The target is a TIGR00282 family metallophosphoesterase from Erysipelotrichia: MLRVLFVGDIVGKQGRKALSNHLPFLQEKYNYDLLIVNGENSAHGKGITKKIYDFFINLGVDCITMGNHTFSKDNIFTFIDDAGKLIRPANLEPENFGKAVHLIEFKNKKIGIFNVCGSIFMTNTTKTPFEALEKLLKDNPCDIKIVDIHAEATSEKYAFMQYFKKEVQMIVGTHTHIQTADEAIFDRCAFICDVGMTGPYNSVLGRDTDEVLTSMLDEIKTRYTISTEEAILSAVVVDIDLSELKAIKIERIQIRP

The starting binder is a nanobody of 120 residues: QVQLVESGGALVQPGGSLRLSCAASGFTGLPLQDSWYRQAPGKEREWVAAISFNTDIASYEDSVKGRFTISRDDARNTVYLQMNSLKPEDTAVYYCARRIYDSGLRYKYWGQGTQVTVSS

Predicted starting complex, target first:
């Protein structure tokens, strides 16, 4: 049996704080084997820094997935190729920095963690998530496949899951910051359309409420600002049968302020 | 040789206080957290408290919250459980545990336990 805890979009300082505050409890309650976090908003809402990467590693994170903001901070290029537990969407420009797959050995099984972006309502993608994952799976044979699809369109995420459900054991959506109540198992694949964010709860998807309202209602150019309110933690836990190579359980986790 | 050794268990009157210690030795890898568990006669072992190595953030089971405090002395490689306002329901063998992350694997190690008895 493999138990995977996947923590959704970590947003800024409050999101990082919520992760570290709740990990002792989550470790005791779920006794998970593998901890994956989406870190693409972890540096003040856009991107990740080396210090934040090291913060995650020191908490025992096994893999950090990213999204469309992977390259939003120029300092990423100073460390991404040496960050062995960081992966980024395979089909995000530029393709030649970092990696999109992390391989782990567990109980004589090879576990692959994969990251792709959706193409619908997303910018800077080079190909569809279908094409991207097909190539990654061919190039990186493994027993258990875990995928973070960082995507806007729910129809794209569902089509992606339906296409891969017989081969992939876990597909989680990220990006929209709202946890969807649709977790289920399809064939051998555990799926949720969006894990939701780990970030400021009383906010607009992690952004400061006054900043967003000023921008939307008064049509005044505002500075992108992350809320300092206490964070919600959003995650899923998935049980995967290593002998039959299939997901057998998925559970949503929300810990509100 | 990996070892966790608890001490400080005793007979105490209701309302009393007690401090448990757990000395750790021989560990390698990345320590993630230390915990205390307890097992009353005829019951399953239950979690009591945990403390993170990297952040010193503590978490508690609801029935002990506000009465018990977990802490760690890194210099002595020792974790403590300060137990105040003790109740007969706290009577149990108390175990410490340490979780380690090493080469992509998570390990959990147990001490031998120390008896705490709360009775008049």
């Amino acid at each position: 049996m493999l138990r995977v805890l996947f923590v959704g979009d970590i947003v800024g300082k409050q999101g990082r704080k919520a992760l570290s505050n709740h990990l002792p409890f989550l470790q005791e309650k779920y006794n998970y084997d593998l901890l994956i976090v989406n870190g693409e908003n972890s540096a003040h809402g856009k991107g990740i820094t080396k210090k934040i990467y090291d913060f995650f590693i020191n908490l025992g994170v096994d893999c950090i997935t990213m999204g469309n903001h992977t390259f939003s901070k120029d300092n990423i290029f100073t460390f991404i190729d040496d960050a062995g537990k960081l992966i980024r969407p395979a089909n995000l420009e530029p393709e030649n920095f970092g990696k999109a797959v992390h391989l782990i050995e567990f109980k004589n099984k090879k576990i692959g963690i994969f990251n792709v972006c959706g193409s619908i309502f997303m910018t800077n993608t080079t190909k569809t998530p279908f094409e991207a994952l097909e190539k990654l799976l061919k190039d990186n044979p493994c027993d258990i496949k875990i995928v973070d699809i960082h995507a806007e369109a729910t129809s794209e995420k569902y089509a992606f899951m339906q296409y891969f459900k017989k081969e992939v054991q876990m597909i989680v959506g990220t990006h929209t910051h709202i946890q969807t109540a649709d977790e289920a198992i399809f064939d051998r694949c555990a799926f949720i359309c969006d894990v939701g964010m780990t970030g400021p709860y009383n906010s607009v998807l992690g952004r400061d409420t006054d900043e967003v309202l000023t921008s939307m209602l008064d049509e005044i150019k505002t500075r992108y600002t992350i809320s300092t309110e206490e964070a919600i933690l959003s995650a899923v836990v998935v049980d995967i049968d290593l002998s039959e190579l299939k997901a057998i359980k998925i559970e949503r986790i929300q810990i509100r302020p | 040789q990996v070892q966790l050794v608890e001490s400080g268990g005793a007979l105490v009157q209701p309302g009393g206080s007690l401090r448990l210690s757990c000395a750790a030795s021989g560990f390698t890898g990345l320590p993630l957290q230390d915990s205390w568990y307890r097992q009353a006669p005829g019951k399953e072992r239950e979690w009591v408290a945990a403390i993170s190595f990297n952040t010193d953030i503590a978490s508690y089971e609801d029935s002990v919250k506000g009465r018990f405090t977990i802490s760690r002395d890194d210099a002595r490689n020792t974790v403590y459980l300060q137990m105040n306002s003790l109740k007969p329901e706290d009577t149990a063998v108390y175990y410490c545990a340490r979780r380690i992350y090493d080469s992509g694997l998570r390990y959990k190690y147990w001490g031998q336990g120390t008896q705490v008895t709360v009775s008049s």

The site covers two helical stretches of the target, Ser20 to Glu28 and Phe55 to Leu59, and nearby loop residues including Asn31 to Asp33, Gly60 to Asp62 and Lys85. At the start, the binder's Gln33, Ser35, Tyr37, Trp47 and Arg99 gather around target Glu28, while its CDR3 reaches across to target Asp62. Numbering is sequential along each chain and follows no antibody scheme.

Nothing here comes from an assay: all structures and effects on binding are computed. Each variant is made from the working design, the best one so far, and compared with it.

Relative to the starting binder, swapping Gln33 to Phe and Ser52 to Leu is predicted to strengthen the association. In CDR2, Ser52 only grazes target Pro24, whereas leucine rests against target Ser20, Pro24 and Leu59. In CDR1, Phe33 keeps the glutamine's packing on target Pro24 and Gln27 but cannot make its hydrogen bond to Glu28, and binder Ser35 loses its bond to that glutamate too. Filling a largely nonpolar patch with leucine plausibly outweighs these losses, though neither swap is tested alone. Both enter the working design.

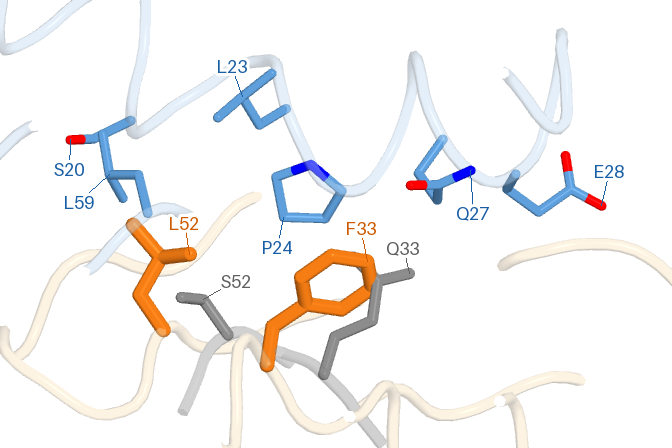
Binder Gln33 to Phe and Ser52 to Leu, with old side chains gray, new ones orange, and target residues including Ser20, Pro24, Glu28 and Leu59 blue. In every panel, a dashed line is a polar contact in that particular model; the text counts only contacts that most of the models share.

When Ile57 to Tyr and Arg106 to Tyr are introduced, the modelled complex is far weaker, with no reliable placement of the binder. In the working design, binder Arg106 forms a salt bridge with target Asp62 and hydrogen bonds to target Gln27 and the backbone of Asp33 and Gly60. Tyrosine has neither the charge nor the spread of donors to reproduce this. The other tyrosine may also be too bulky where binder Ile57 meets target Ser20 and Asn21. The pair is dropped.

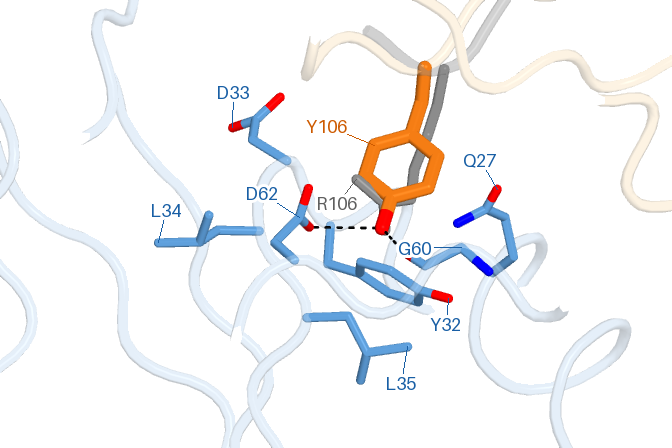
Binder Arg106 to Tyr, beside target Gln27, Tyr32, Asp33, Gly60 and Asp62.

The variant with Leu32 to Ile and Leu52 to Ser is predicted to engage the target far less strongly than the working design. Both binder leucines lie against target Leu59. Serine gives up most of the nonpolar surface at position 52, and isoleucine moves a branch next to the CDR1 backbone. Poorer cover of target Leu59 is a reasonable inference, but the variant has no dependable pose to confirm it. Both leucines stay.

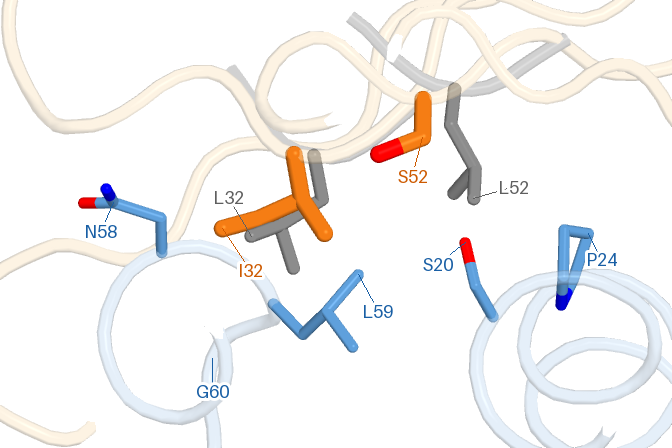
Binder Leu52 to Ser and Leu32 to Ile, with target Ser20, Pro24, Asn58 and Leu59.

The expectation for Leu30 to Ile with Leu32 to Val is that binding weakens greatly. Binder Leu30 normally touches target Asn58, and binder Leu32 touches target Leu59, but where their replacements sit is uncertain. Both new residues branch at the beta carbon, which can restrict a loop's shape even when the chemistry looks conservative. This variant and the previous one share such a branch at position 32, which casts suspicion on it without isolating it. Neither swap is kept.

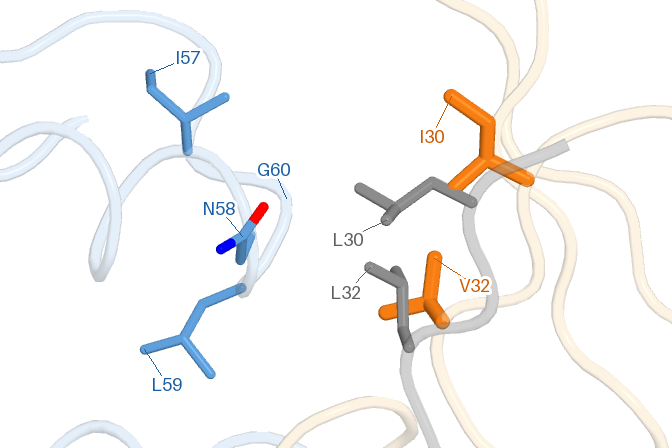
Binder Leu32 to Val and Leu30 to Ile, near target Ile57, Asn58, Leu59 and Gly60.

Arg106 to Gly, within the binder's CDR3, strongly disfavors predicted binding. Glycine removes the side chain that pairs with target Asp62, lies on Tyr32 and bonds to the target's loop backbone, and it may loosen CDR3 as well. No convincing bound arrangement remains. Because this swap comes alone, it shows that the modelled interface depends on the arginine, which is retained.

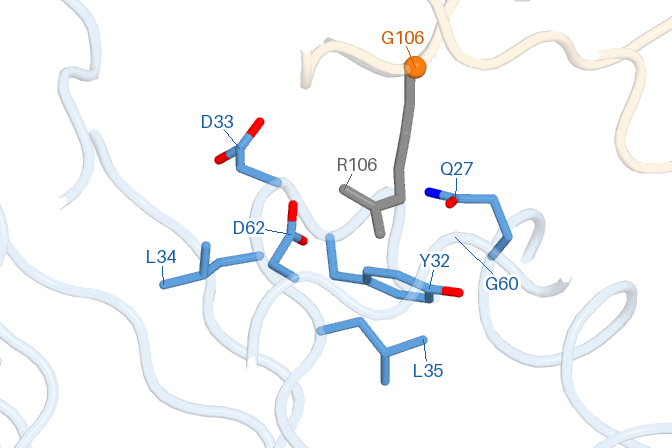
Binder Arg106 to Gly, laid onto the working design's pose, with target Tyr32, Asp33, Gly60 and Asp62.

For the Phe33 to Ile variant, the computed affinity declines. The binder's phenylalanine spans target Pro24 and Gln27, while the shorter isoleucine reaches only Gln27. Binder Tyr101 also slips off target Gly60, and a new contact between binder Ser59 and target Phe25 apparently does not compensate. The working design keeps Phe33.

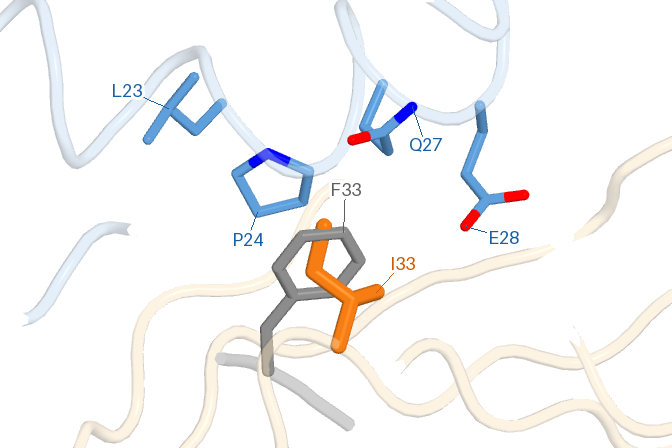
Binder Phe33 to Ile, with target Leu23, Pro24, Gln27 and Glu28.

Compared with the working design, Phe33 to Leu weakens the predicted association by a large margin. The ring that covers target Pro24 and Gln27 is gone, and the binder can no longer be positioned with confidence. The contacts do not explain why leucine fares worse than isoleucine, but hydrophobicity alone seems insufficient here. The swap is set aside.

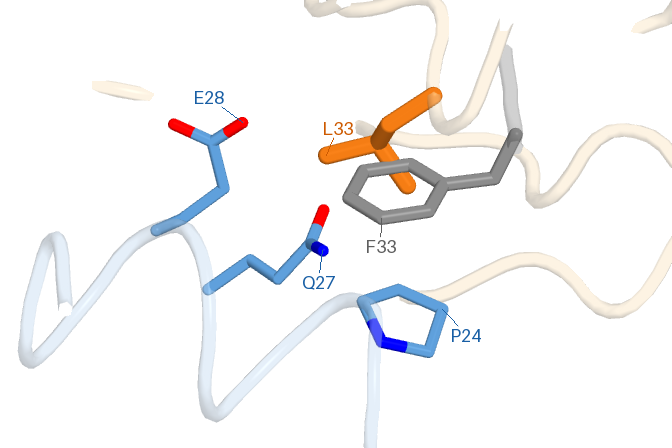
Binder Phe33 to Leu, with target Pro24, Gln27 and Glu28.

With Phe33 to Met and Arg106 to Val in place, the complex is expected to be much weaker. Valine is short and uncharged, so it cannot replace the arginine's links to target Asp33, Gly60 and Asp62. Losing the arginine could account for the whole result, and without a trustworthy pose little can be said about how methionine suits target Pro24 and Gln27. The working design is unchanged.

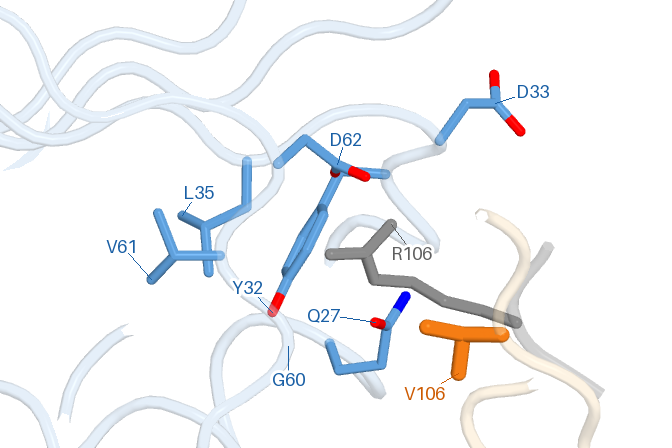
Binder Arg106 to Val, superposed on the working design's pose, with target Tyr32, Asp33, Gly60 and Asp62.

The Ile57 to Ala variant is modelled as engaging the target more strongly than the working design does. This CDR2 isoleucine presses on target Ser20 and Asn21, whereas alanine just brushes Asn21. No new contact explains the gain. A bulky nonpolar group may simply be a poor neighbor for these polar helix residues, which would also be consistent with the earlier variant carrying tyrosine here. Ala57 is carried forward.

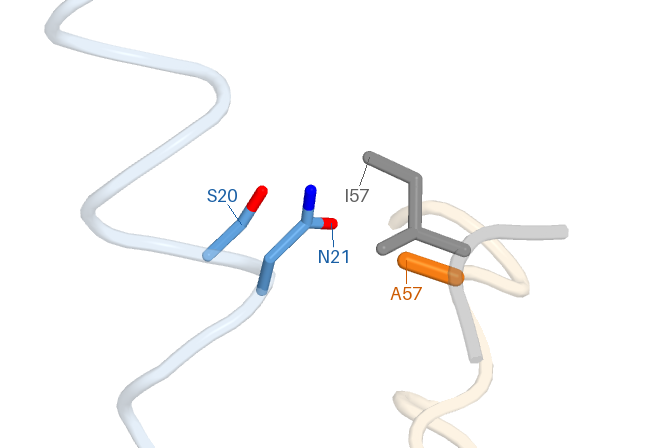
Binder Ile57 to Ala, next to target Ser20 and Asn21.

The prediction for Leu30 to Phe with Asn54 to Ala is that binding stays about the same. Both binder positions touch target Asn58 before and after, while binder Tyr101 loses its packing on target Gly60. The surface around target Asn58 seems to accept side chains of different sizes, although opposing effects could be cancelling. The variant is not adopted.

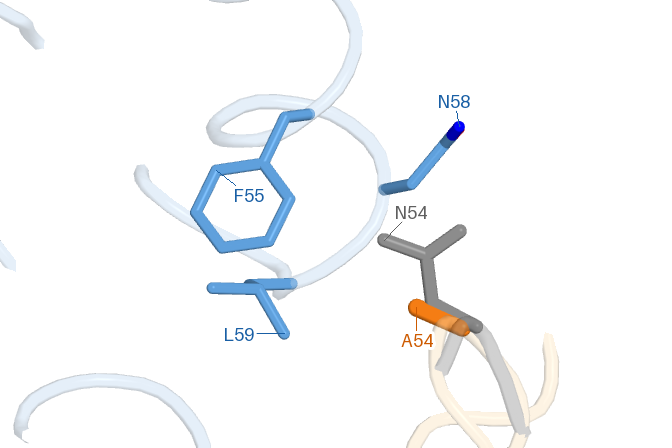
Binder Asn54 to Ala, with target Phe55, Asn58 and Leu59.

Phe33 to Gln in CDR1, together with Asn54 to Ala in CDR2, favors binding in the prediction. Glutamine, the starting residue, packs on target Pro24 and Gln27 as the ring does and restores the hydrogen bond to Glu28. Binder Ala54 stays against target Asn58. Hydrogen bonds also appear from binder Ser35, Thr55 and Arg99 to target Glu28, Ser20 and Asn31 respectively, while binder Arg106 loses its bond to target Gln27. The richer polar network is a plausible cause, but the credit belongs to the pair, and both swaps join the working design.

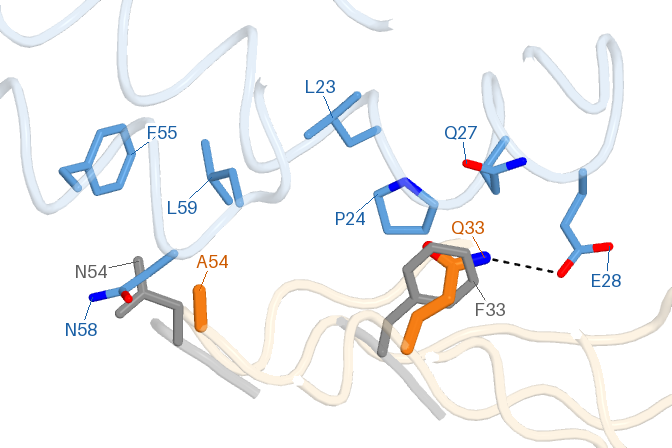
Binder Phe33 to Gln and Asn54 to Ala, with target Pro24, Gln27, Glu28, Asn58 and Leu59.

For the variant with Ala54 to Asp and Ile100 to Val, the predicted affinity falls. Binder position 54 still touches target Asn58, and position 100 in CDR3 has no lasting contact with the target in either form, so the contacts offer no explanation. Stripping water from a carboxylate without a positive partner may be costly, or valine may support CDR3 less well. Both swaps are discarded.

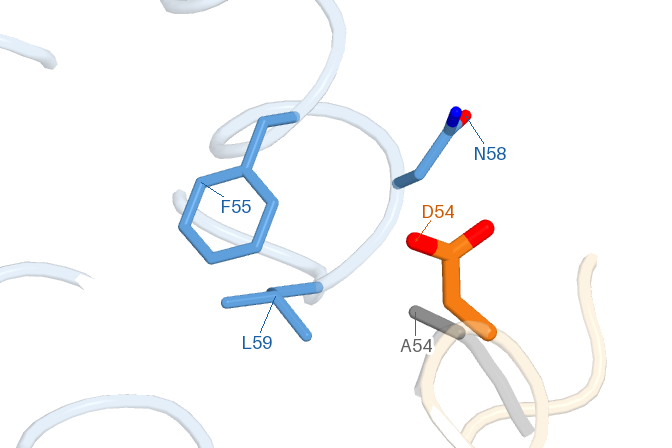
Binder Ala54 to Asp, with target Phe55, Asn58 and Leu59.

Relative to the working design, Leu30 to Asp with Tyr101 to Lys strengthens the computed association. Binder Tyr101 hydrogen bonds to target Asp62 and Lys85. Lysine instead makes a salt bridge with Asp62 and bonds to the backbone of target Gly60, at the price of approaching the like charge of Lys85. Binder Asp30 gives up the leucine's contact with target Asn58 and presumably faces water. Elsewhere, binder Gln33 gains a bond to the backbone of target Pro24, and binder Leu52 reaches target Leu23. The salt bridge is a likely contributor, though it is not isolated. Both swaps are kept.

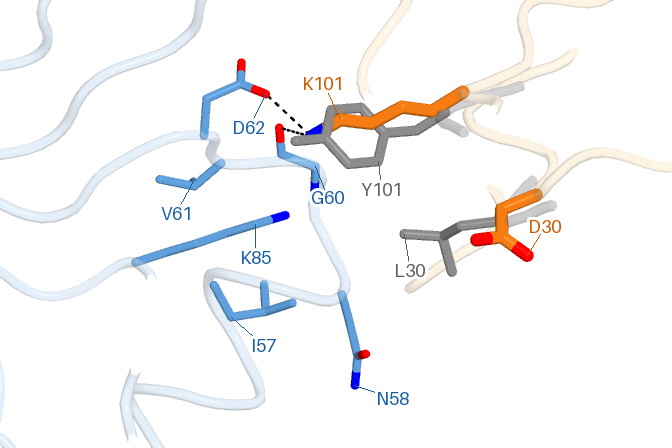
Binder Tyr101 to Lys and Leu30 to Asp, with target Asn58, Gly60, Asp62 and Lys85.

When Ala50 to Trp and Arg106 to Asn are introduced, the predicted complex is far weaker and has no well-defined pose. Binder Ala50 sits against target Pro24, where tryptophan may not fit. Asparagine can donate hydrogen bonds, but lacks the length and charge with which binder Arg106 engages target Asp33, Gly60 and Asp62. Either swap could do harm, and neither is retained.

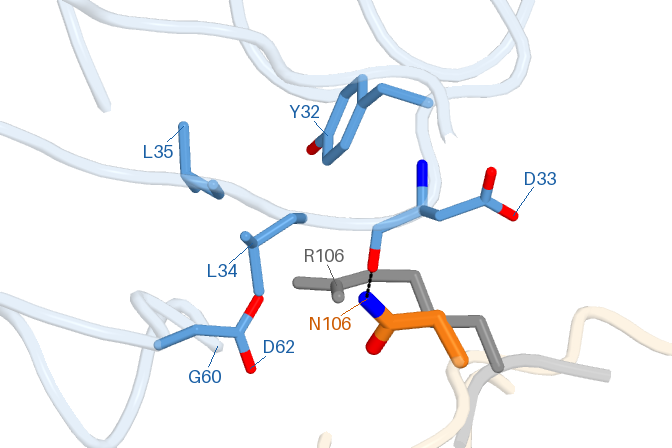
Binder Arg106 to Asn, with target Tyr32, Asp33, Gly60 and Asp62.

The best design overall carries Leu30 to Asp, Ser52 to Leu, Asn54 to Ala, Ile57 to Ala and Tyr101 to Lys. It is predicted to bind far better than the start, with a confidently modelled interface. Its sequence is: QVQLVESGGALVQPGGSLRLSCAASGFTGDPLQDSWYRQAPGKEREWVAAILFATDAASYEDSVKGRFTISRDDARNTVYLQMNSLKPEDTAVYYCARRIKDSGLRYKYWGQGTQVTVSS

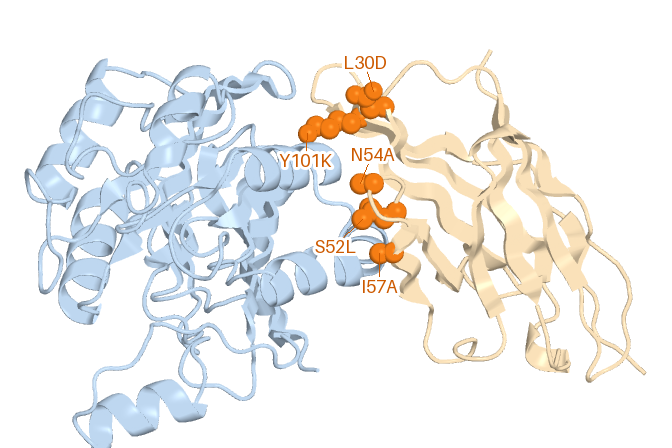
The whole final complex, with the target pale blue, the binder pale orange and side chains that differ from the start as orange spheres.

Against this target, the predictions favor a binder that meets both Glu28 and Asp62 with positive charges and hydrogen bond donors. The clearest requirement is binder Arg106, which pairs with target Asp62 and holds the nearby loop backbone, and every variant lacking it fares far worse. Binder Lys101 shares that aspartate in the best design. Target Glu28 takes hydrogen bonds from binder Gln33, Ser35 and Tyr37 and salt bridges from binder Arg99 and Lys108, though of these only position 33 is varied. Glutamine there both packs and bonds, and phenylalanine is preferred to isoleucine or leucine.

Along the target's helices, the favored designs have leucine at binder positions 32 and 52, on evidence from paired swaps, and alanine at 50, 54 and 57. Binder position 30 appears more permissive. The predictions argue against replacing Arg106, putting a branched aliphatic residue at 33 or keeping bulk at 57, and more tentatively against beta branching at 32, a large ring at 50 or a negative charge at 54.